# Fitting a nanobody around an exposed leucine

A leucine stood out from a helix of our target, an inner membrane protein from Bacteroidales, offering a hydrophobic side chain in a neighborhood rich in charged ones.

The target sequence: MEKENNNVYNMAFTAGAAMLSETLAVAEAYLDCGQDWELTREKTIKENLMSKGKLSSNQRYFQLMKQRIEVLNNEEIQMLVHGSVSARRQLILLAICKAYRLIFDFINENVRECFYNFHESISYANFNEFFNEKKYEHPEMEKISELSIYKMRQVIFRILEQTELIESAESGELRRPYLTEELERMIVKDDAKWLAIYLYSNNEISNLHDLYA

The starting nanobody: QVQLVESGGGLVQPGGSLRLSCAASGFTFDDYIMNWVRQPPGKGLEWVSAIGPESGDTYYADSVEGRFTIIRDNDKKMVYLQMTSLKTEDTAVYYCARVDASIDTKLIEDMKPEGQGTQVTVSS

Co-folded model of the target and the binder:
Amino acid sequence: MEKENNNVYNMAFTAGAAMLSETLAVAEAYLDCGQDWELTREKTIKENLMSKGKLSSNQRYFQLMKQRIEVLNNEEIQMLVHGSVSARRQLILLAICKAYRLIFDFINENVRECFYNFHESISYANFNEFFNEKKYEHPEMEKISELSIYKMRQVIFRILEQTELIESAESGELRRPYLTEELERMIVKDDAKWLAIYLYSNNEISNLHDLYA
Amino acid sequence: QVQLVESGGGLVQPGGSLRLSCAASGFTFDDYIMNWVRQPPGKGLEWVSAIGPESGDTYYADSVEGRFTIIRDNDKKMVYLQMTSLKTEDTAVYYCARVDASIDTKLIEDMKPEGQGTQVTVSS
Repeated sequence: MEKENNNVYNMAFTAGAAMLSETLAVAEAYLDCGQDWELTREKTIKENLMSKGKLSSNQRYFQLMKQRIEVLNNEEIQMLVHGSVSARRQLILLAICKAYRLIFDFINENVRECFYNFHESISYANFNEFFNEKKYEHPEMEKISELSIYKMRQVIFRILEQTELIESAESGELRRPYLTEELERMIVKDDAKWLAIYLYSNNEISNLHDLYA
Repeated sequence: QVQLVESGGGLVQPGGSLRLSCAASGFTFDDYIMNWVRQPPGKGLEWVSAIGPESGDTYYADSVEGRFTIIRDNDKKMVYLQMTSLKTEDTAVYYCARVDASIDTKLIEDMKPEGQGTQVTVSS
């Protein structure tokens, strides 16, 4: 299904947080299978590449991995699989933010804002304010159970921790990631706006866009 | 038939503790997120806590975080809510509820109780 822009959020991301090892395993299988999703699914499940105990869990987690991986371009997938652990974490965050605009908006509007306004951390209160504000703009959010809201919040903070944007979910202490020049160029070639999820300023994004163009 | 049977409620003083139990039958317990919801006097249902089918993924409403602990035993098909530091605001009928773990986004309507509930009263 093609995703809409800012008007409709896809909130179906809460089955797992960053899932670093699972994403690597599926992305590697995807490259090994000639980028054929049906062959990748069969290999992933048959060989239990995500190390899940139940078939139903494997199928559900595979769908989540596919949704995240398929929004990356080939160069990004290659670096996810073959690059450093740091680059992998950064590209998994990119995949998540491309797949789930709610997470992108939270990072861009709140996390980044906190970072540049000399706030040292983010908290569940920041997410609660964000969600309530977006709720008025997004009618699809009005029917969401409290369970799903709390699950989204917990999953988002775990993602931020696992991709090293925060020190821990408990502290919320902000950490600006270091990107290699190679990764910066790759992301700018894709779309420089994505640098915002790594807490780059608008000026930095604009300068890098011009530099690497 | 699906049955969810809550027990363990009672009268306690503020600061006290209780442990609620929920016995489940009639469905594939391991496929469900198990929840506690409560209904305070004269109010609608409030979600309290949830526990995922695997790995002990737990979720708590802000009002109970740090005071309540949700536990599941898949072999016995039981869910527990260990409540400590109880407050008068915790007075309610407590229900367990199940939600299909395969559904990504749970709607308000999906959280309906299926059992009779158990009364918790926190009073001086």

That leucine was target Leu147, and the binder initially surrounded it with Trp47, Ala50, Tyr59 and Met111. Numbering ran sequentially along each chain, with no antibody scheme. Each variant was compared with the parent sequence, meaning the best design so far. However believable, all structures and binding effects here were computed, and none was measured.

## 1. Asp104→Trp

Asp104→Trp decreased predicted affinity. The aspartate had rested against target Ala12, whereas the tryptophan variant could not be placed reliably. The ring may have been too bulky, but an uncertain structure could not settle that.

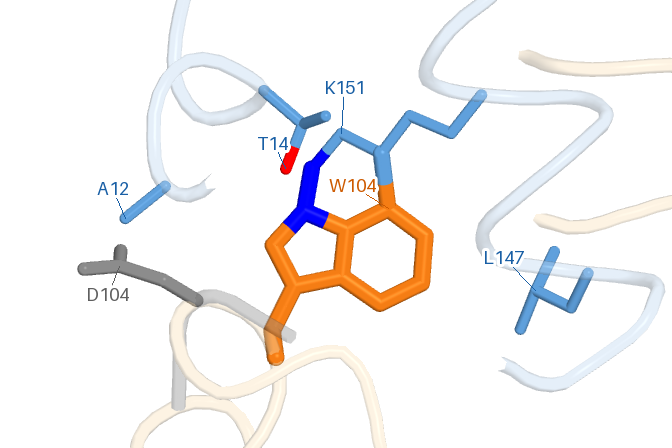
Asp104→Trp, with the old side chain gray, the new one orange, and target Ala12, Thr14, Leu147 and Lys151 blue. Dashes in these pictures mark polar contacts in a single prediction; the text follows the consensus of the predictions, so the two can differ.

## 2. Glu54→Gln

With Glu54→Gln, predicted affinity hardly moved. The glutamate's hydrogen bond to target Ser57 disappeared, and glutamine found no lasting partner, so that bond apparently contributed little.

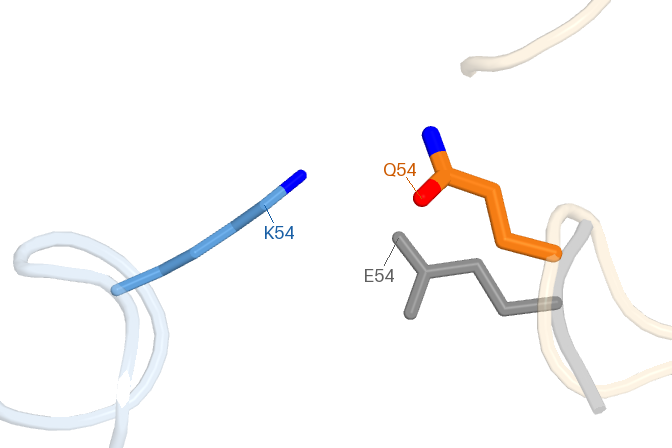
Glu54→Gln near target Lys54, with the old binder laid onto the new pose.

## 3. Lys106→Ile

Lys106→Ile was computed to be favorable. Both residues used their backbone to hydrogen-bond with target Ser145 and Ser148. Lysine, however, had held a positive charge near target Lys151, while isoleucine nestled against Ser145 and Leu147. Trading repulsion for hydrophobic contact probably outweighed the hydrogen bonds lost at binder Trp47 and Asp62. This variant became the parent sequence.

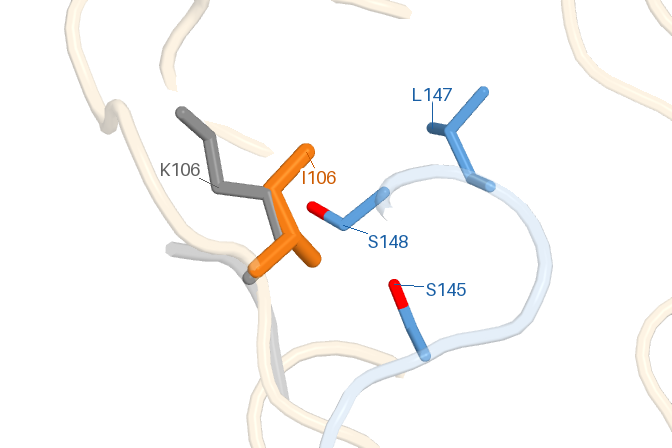
Lys106→Ile with target Ser145, Leu147 and Ser148.

## 4. Gly52→Glu and Met111→Ile

Together, Gly52→Glu and Met111→Ile increased predicted affinity. Glycine had made no persistent contact, but glutamate formed a salt bridge with target Lys151. At binder position 111, old and new side chains alike touched Leu147. The charge pair was a tempting explanation, although neither mutation was tested alone. Both were carried forward.

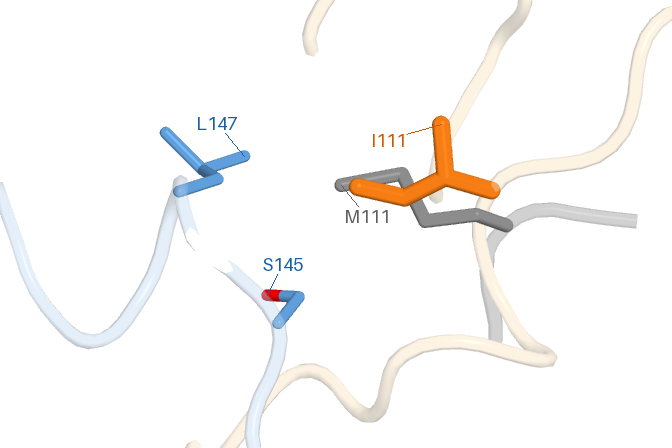
Met111→Ile beside target Ser145 and Leu147.

## 5. Asn35→Tyr

Predicted affinity increased with Asn35→Tyr. The short, polar asparagine had only grazed target Leu147, and tyrosine settled against it as binder Tyr59 gave up its own contact there. An aromatic ring plausibly covered the leucine better. The mutation joined the parent sequence.

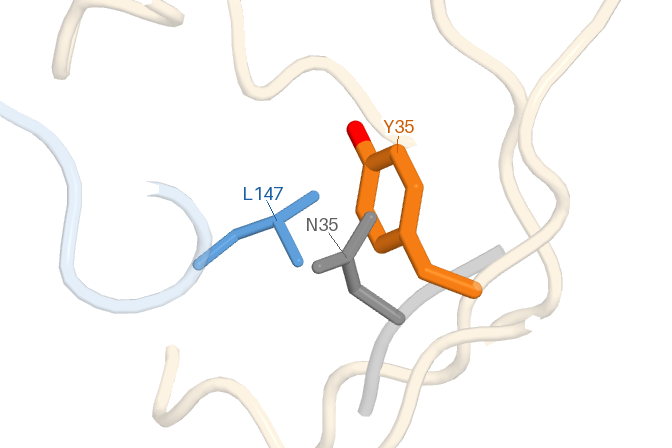
Asn35→Tyr next to target Leu147.

## 6. Leu107→Trp

Leu107→Trp was computed to be strongly unfavorable. Leucine had lain against target Lys143, and tryptophan reached Ile144 as well, but the backbone hydrogen bond between binder Trp47 and target Glu146 was lost. Accommodating the large ring may have shifted the wider interface.

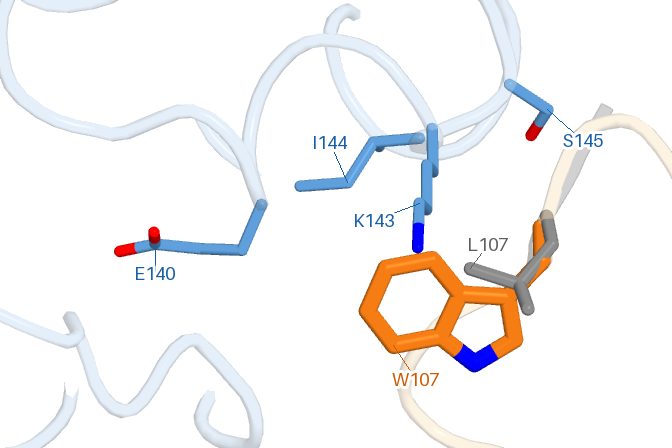
Leu107→Trp with target Glu140, Lys143, Ile144 and Ser145.

## 7. Ile106→Asn and Leu107→His

Combining Ile106→Asn with Leu107→His decreased predicted affinity sharply. The original pair had contacted target Leu147 and Lys143, respectively; the variant yielded no trustworthy arrangement. Making this stretch more polar may have unseated it, but the two mutations' effects could not be separated.

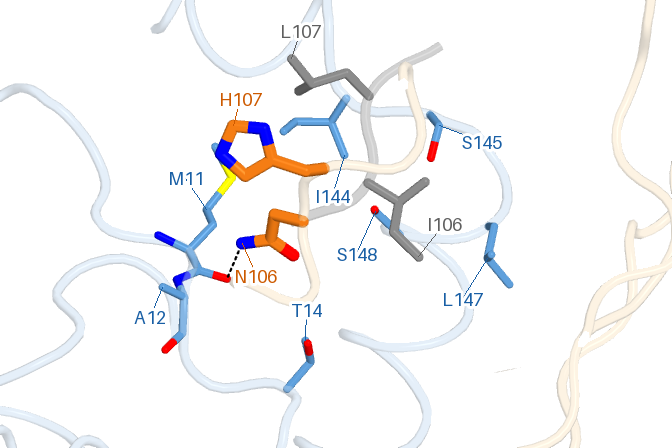
Ile106→Asn and Leu107→His amid target residues including Ile144, Ser145, Leu147 and Ser148.

## 8. Glu52→Lys

The charge reversal Glu52→Lys brought a large decrease in predicted affinity. The salt bridge to target Lys151 vanished, and the new lysine merely brushed target Thr14 and Ala15. This suggested a preference for negative charge opposite Lys151.

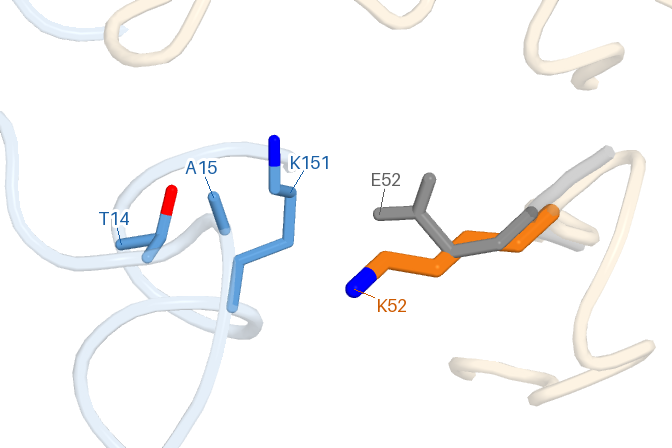
Glu52→Lys with target Thr14, Ala15 and Lys151.

## 9. Ile106→Val

Ile106→Val was computed to be roughly neutral. Valine preserved the backbone hydrogen bonds and leaned on target Ser145 instead of Leu147. A smaller hydrophobic residue, also branched at its beta carbon, seemed sufficient. The parent sequence kept isoleucine.

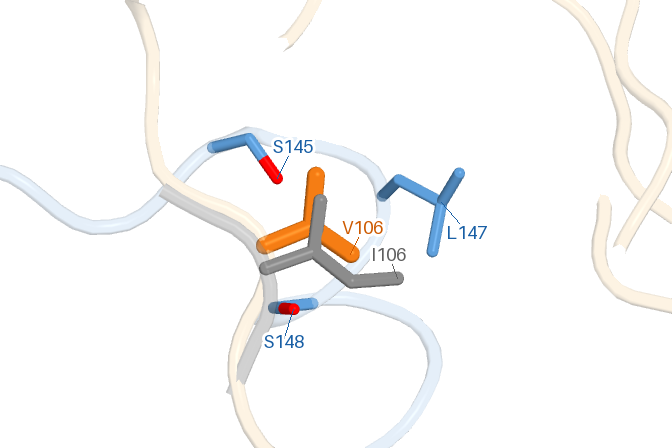
Ile106→Val beside target Ser145, Leu147 and Ser148.

## 10. Ile106→Leu

Predicted affinity decreased with Ile106→Leu. Like valine, leucine kept the backbone bonds and exchanged target Leu147 for Ser145, so that exchange could hardly explain the result. Nearby, binder Ile108 replaced Ile111 against Ser145. Branch position perhaps mattered, since beta-branched residues tend to support an extended backbone.

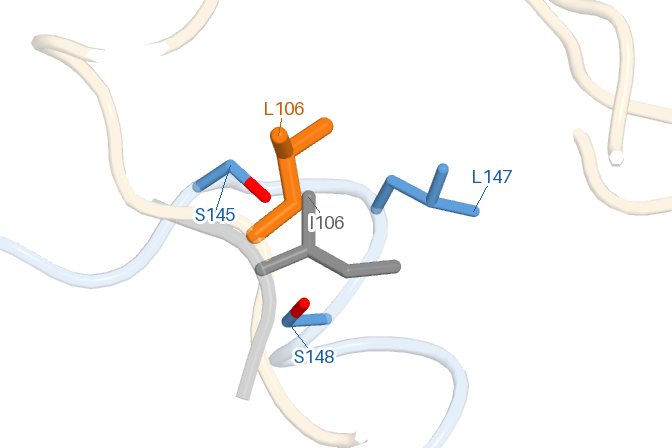
Ile106→Leu with target Ser145, Leu147 and Ser148.

## 11. Thr58→Lys

Thr58→Lys left predicted affinity essentially unchanged. A backbone hydrogen bond to target Gln154 gave way to a glancing contact, apparently at little cost. Threonine stayed.

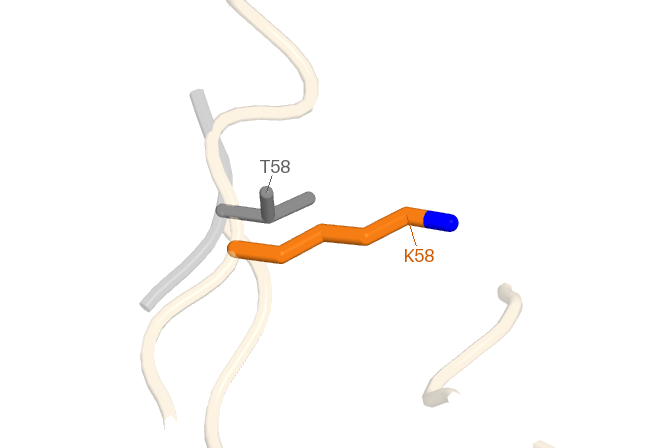
Thr58→Lys, with no target residue close enough to draw.

## 12. Ser102→Lys

Ser102→Lys decreased predicted affinity steeply. Both residues only skimmed target Arg60, while binder Thr58 lost its bond to Gln154. Positive charge near an arginine could have been costly, but these modest contact changes did not explain so large an effect.

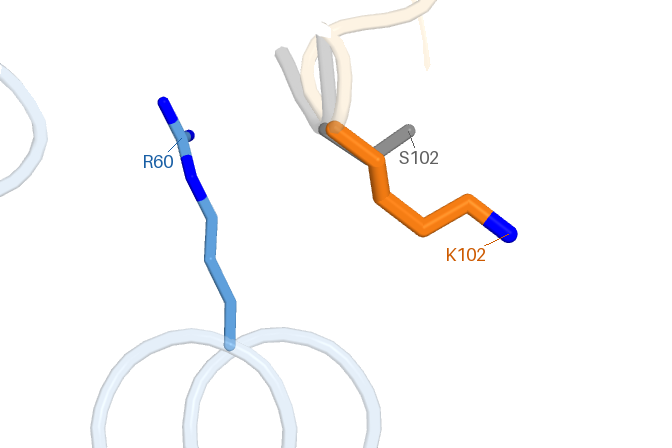
Ser102→Lys near target Arg60.

## 13. Ile106→Gln

Ile106→Gln was computed to be highly unfavorable. Its backbone bonds survived, but the packing against target Leu147 went without replacement, and hydrogen bonds to target Lys54, Glu146 and Gln154 were lost elsewhere. A flexible, polar side chain presumably could not seat the loop as isoleucine or valine did.

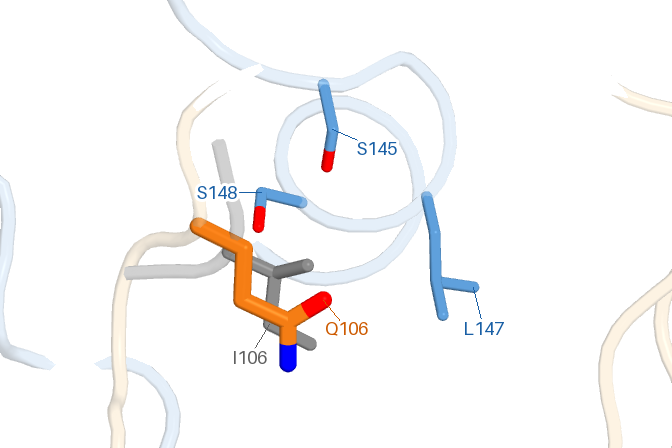
Ile106→Gln alongside target Ser145, Leu147 and Ser148.

## 14. Ser102→Glu

A large decrease in predicted affinity followed Ser102→Glu. Glutamate made only marginal contact with target Ser56 and Arg60, forming no salt bridge. Despite some gains elsewhere, hydrogen bonds to target Lys54, Ser57 and Gln154 disappeared. Since both charges fared badly here, serine's small size was probably what suited the position.

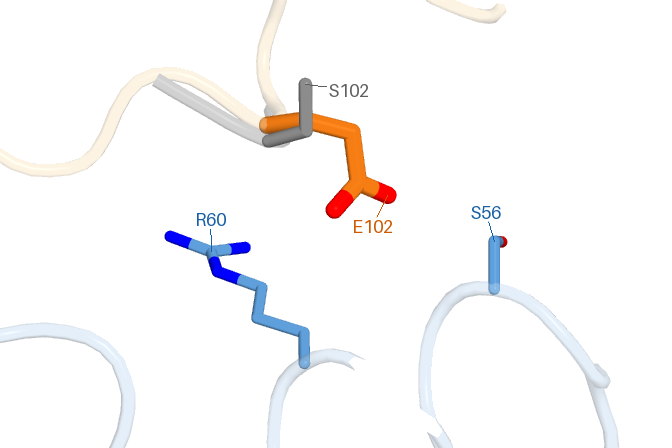
Ser102→Glu with target Ser56 and Arg60.

## 15. Ile106→Met and Ile111→Thr

The pair Ile106→Met and Ile111→Thr was computed to be very unfavorable. Methionine lay against target Met11, Ile144 and Met152, abandoning Leu147 and the backbone bonds to Ser145 and Ser148. Threonine lost the contact that Ile111 had made with Ser145. The loop seemed to have rearranged, and either mutation could have contributed.

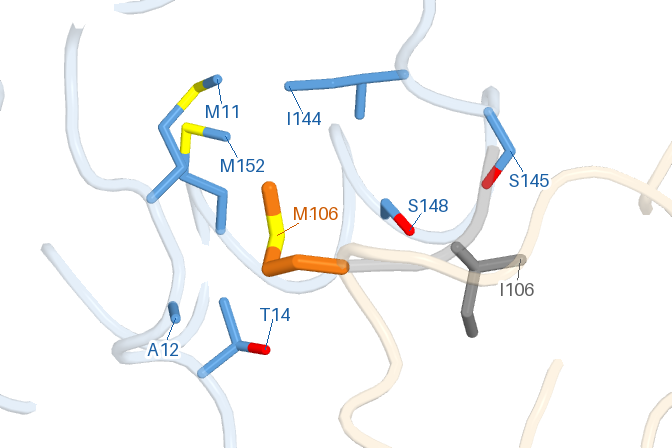
Ile106→Met among target residues including Met11, Ile144, Ser145 and Met152.

## 16. Leu107→Arg

Predicted affinity held about steady with Leu107→Arg. Packing against target Lys143 gave way to an encounter between like charges, while binder Thr105 gained a hydrogen bond to the backbone of target Met11. That bond, or arginine's flexibility, may have offset the repulsion. Leucine was retained.

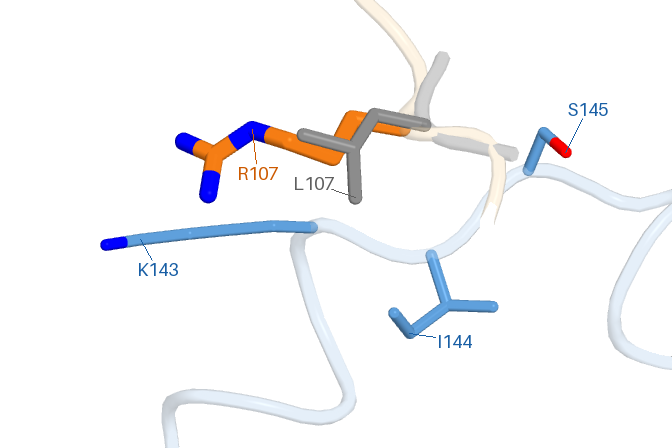
Leu107→Arg with target Lys143, Ile144 and Ser145.

## 17. Asp30→Glu

Asp30→Glu made no appreciable difference to predicted affinity. Both acids kept a backbone hydrogen bond with target Lys54, which seemed indifferent to side-chain length. The parent sequence stayed as it was.

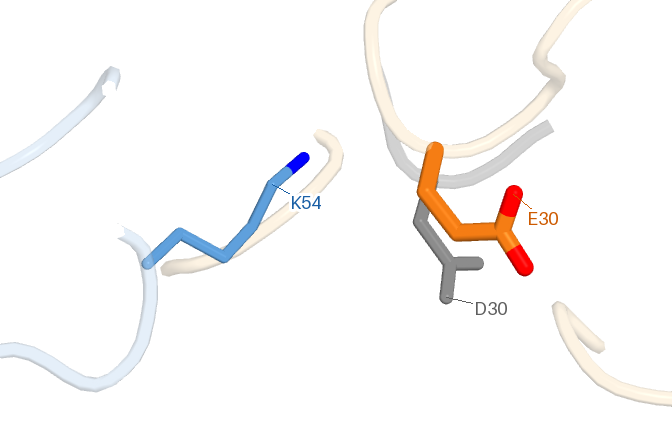
Asp30→Glu near target Lys54.

## 18. Thr105→Val

Thr105→Val increased predicted affinity. Threonine had touched target Ile144, and valine added Met11 and Ala12. Replacing a hydroxyl with a methyl preserved the shape while probably matching this nonpolar patch better. The mutation was kept.

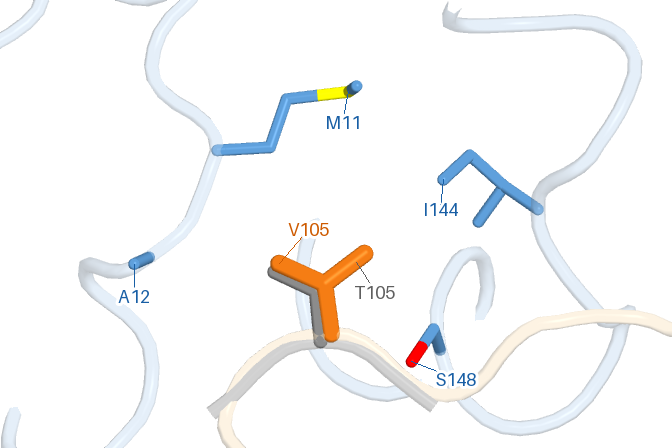
Thr105→Val with target Met11, Ala12, Ile144 and Ser148.

## What this target wanted

The best design combined Asn35→Tyr, Gly52→Glu, Thr105→Val, Lys106→Ile and Met111→Ile. Its predicted affinity was far above that of the start, and its interface was modelled with confidence.

Its sequence: QVQLVESGGGLVQPGGSLRLSCAASGFTFDDYIMYWVRQPPGKGLEWVSAIEPESGDTYYADSVEGRFTIIRDNDKKMVYLQMTSLKTEDTAVYYCARVDASIDVILIEDIKPEGQGTQVTVSS

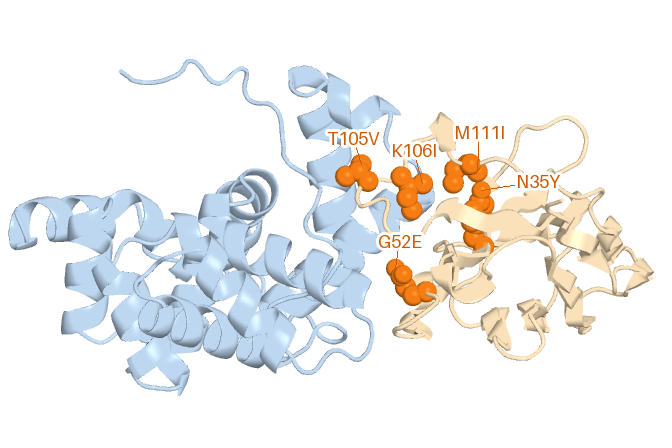
The whole final complex, with the target pale blue, the binder pale orange, and side chains differing from the start as orange spheres.

So what did the predictions favor? At the center, they favored hydrophobic cover for target Leu147, supplied by binder Tyr35, Trp47, Ala50 and Ile106. Beside it, binder Ile106 and Ile108 paired backbone to backbone with target Ser145 and Lys143. That binder loop did best with beta-branched hydrophobic residues: isoleucine or valine at 106, and valine at 105.

Around this center, the favored design met the target's positive charges with acids. Binder Glu52 opposite Lys151 had the most direct support. Binder Asp31, Asp57, Asp62 and Asp104 paired with target Lys54, Arg158, Arg153 and Arg60, respectively, although the value of those bridges was not isolated.

On the binder, the predictions argued against lysine at 52, long charged residues at 102, tryptophan at 104 or 107, and lysine, glutamine or even leucine at 106. They tolerated the mutations tried at 30, 54 and 58, as well as arginine at 107.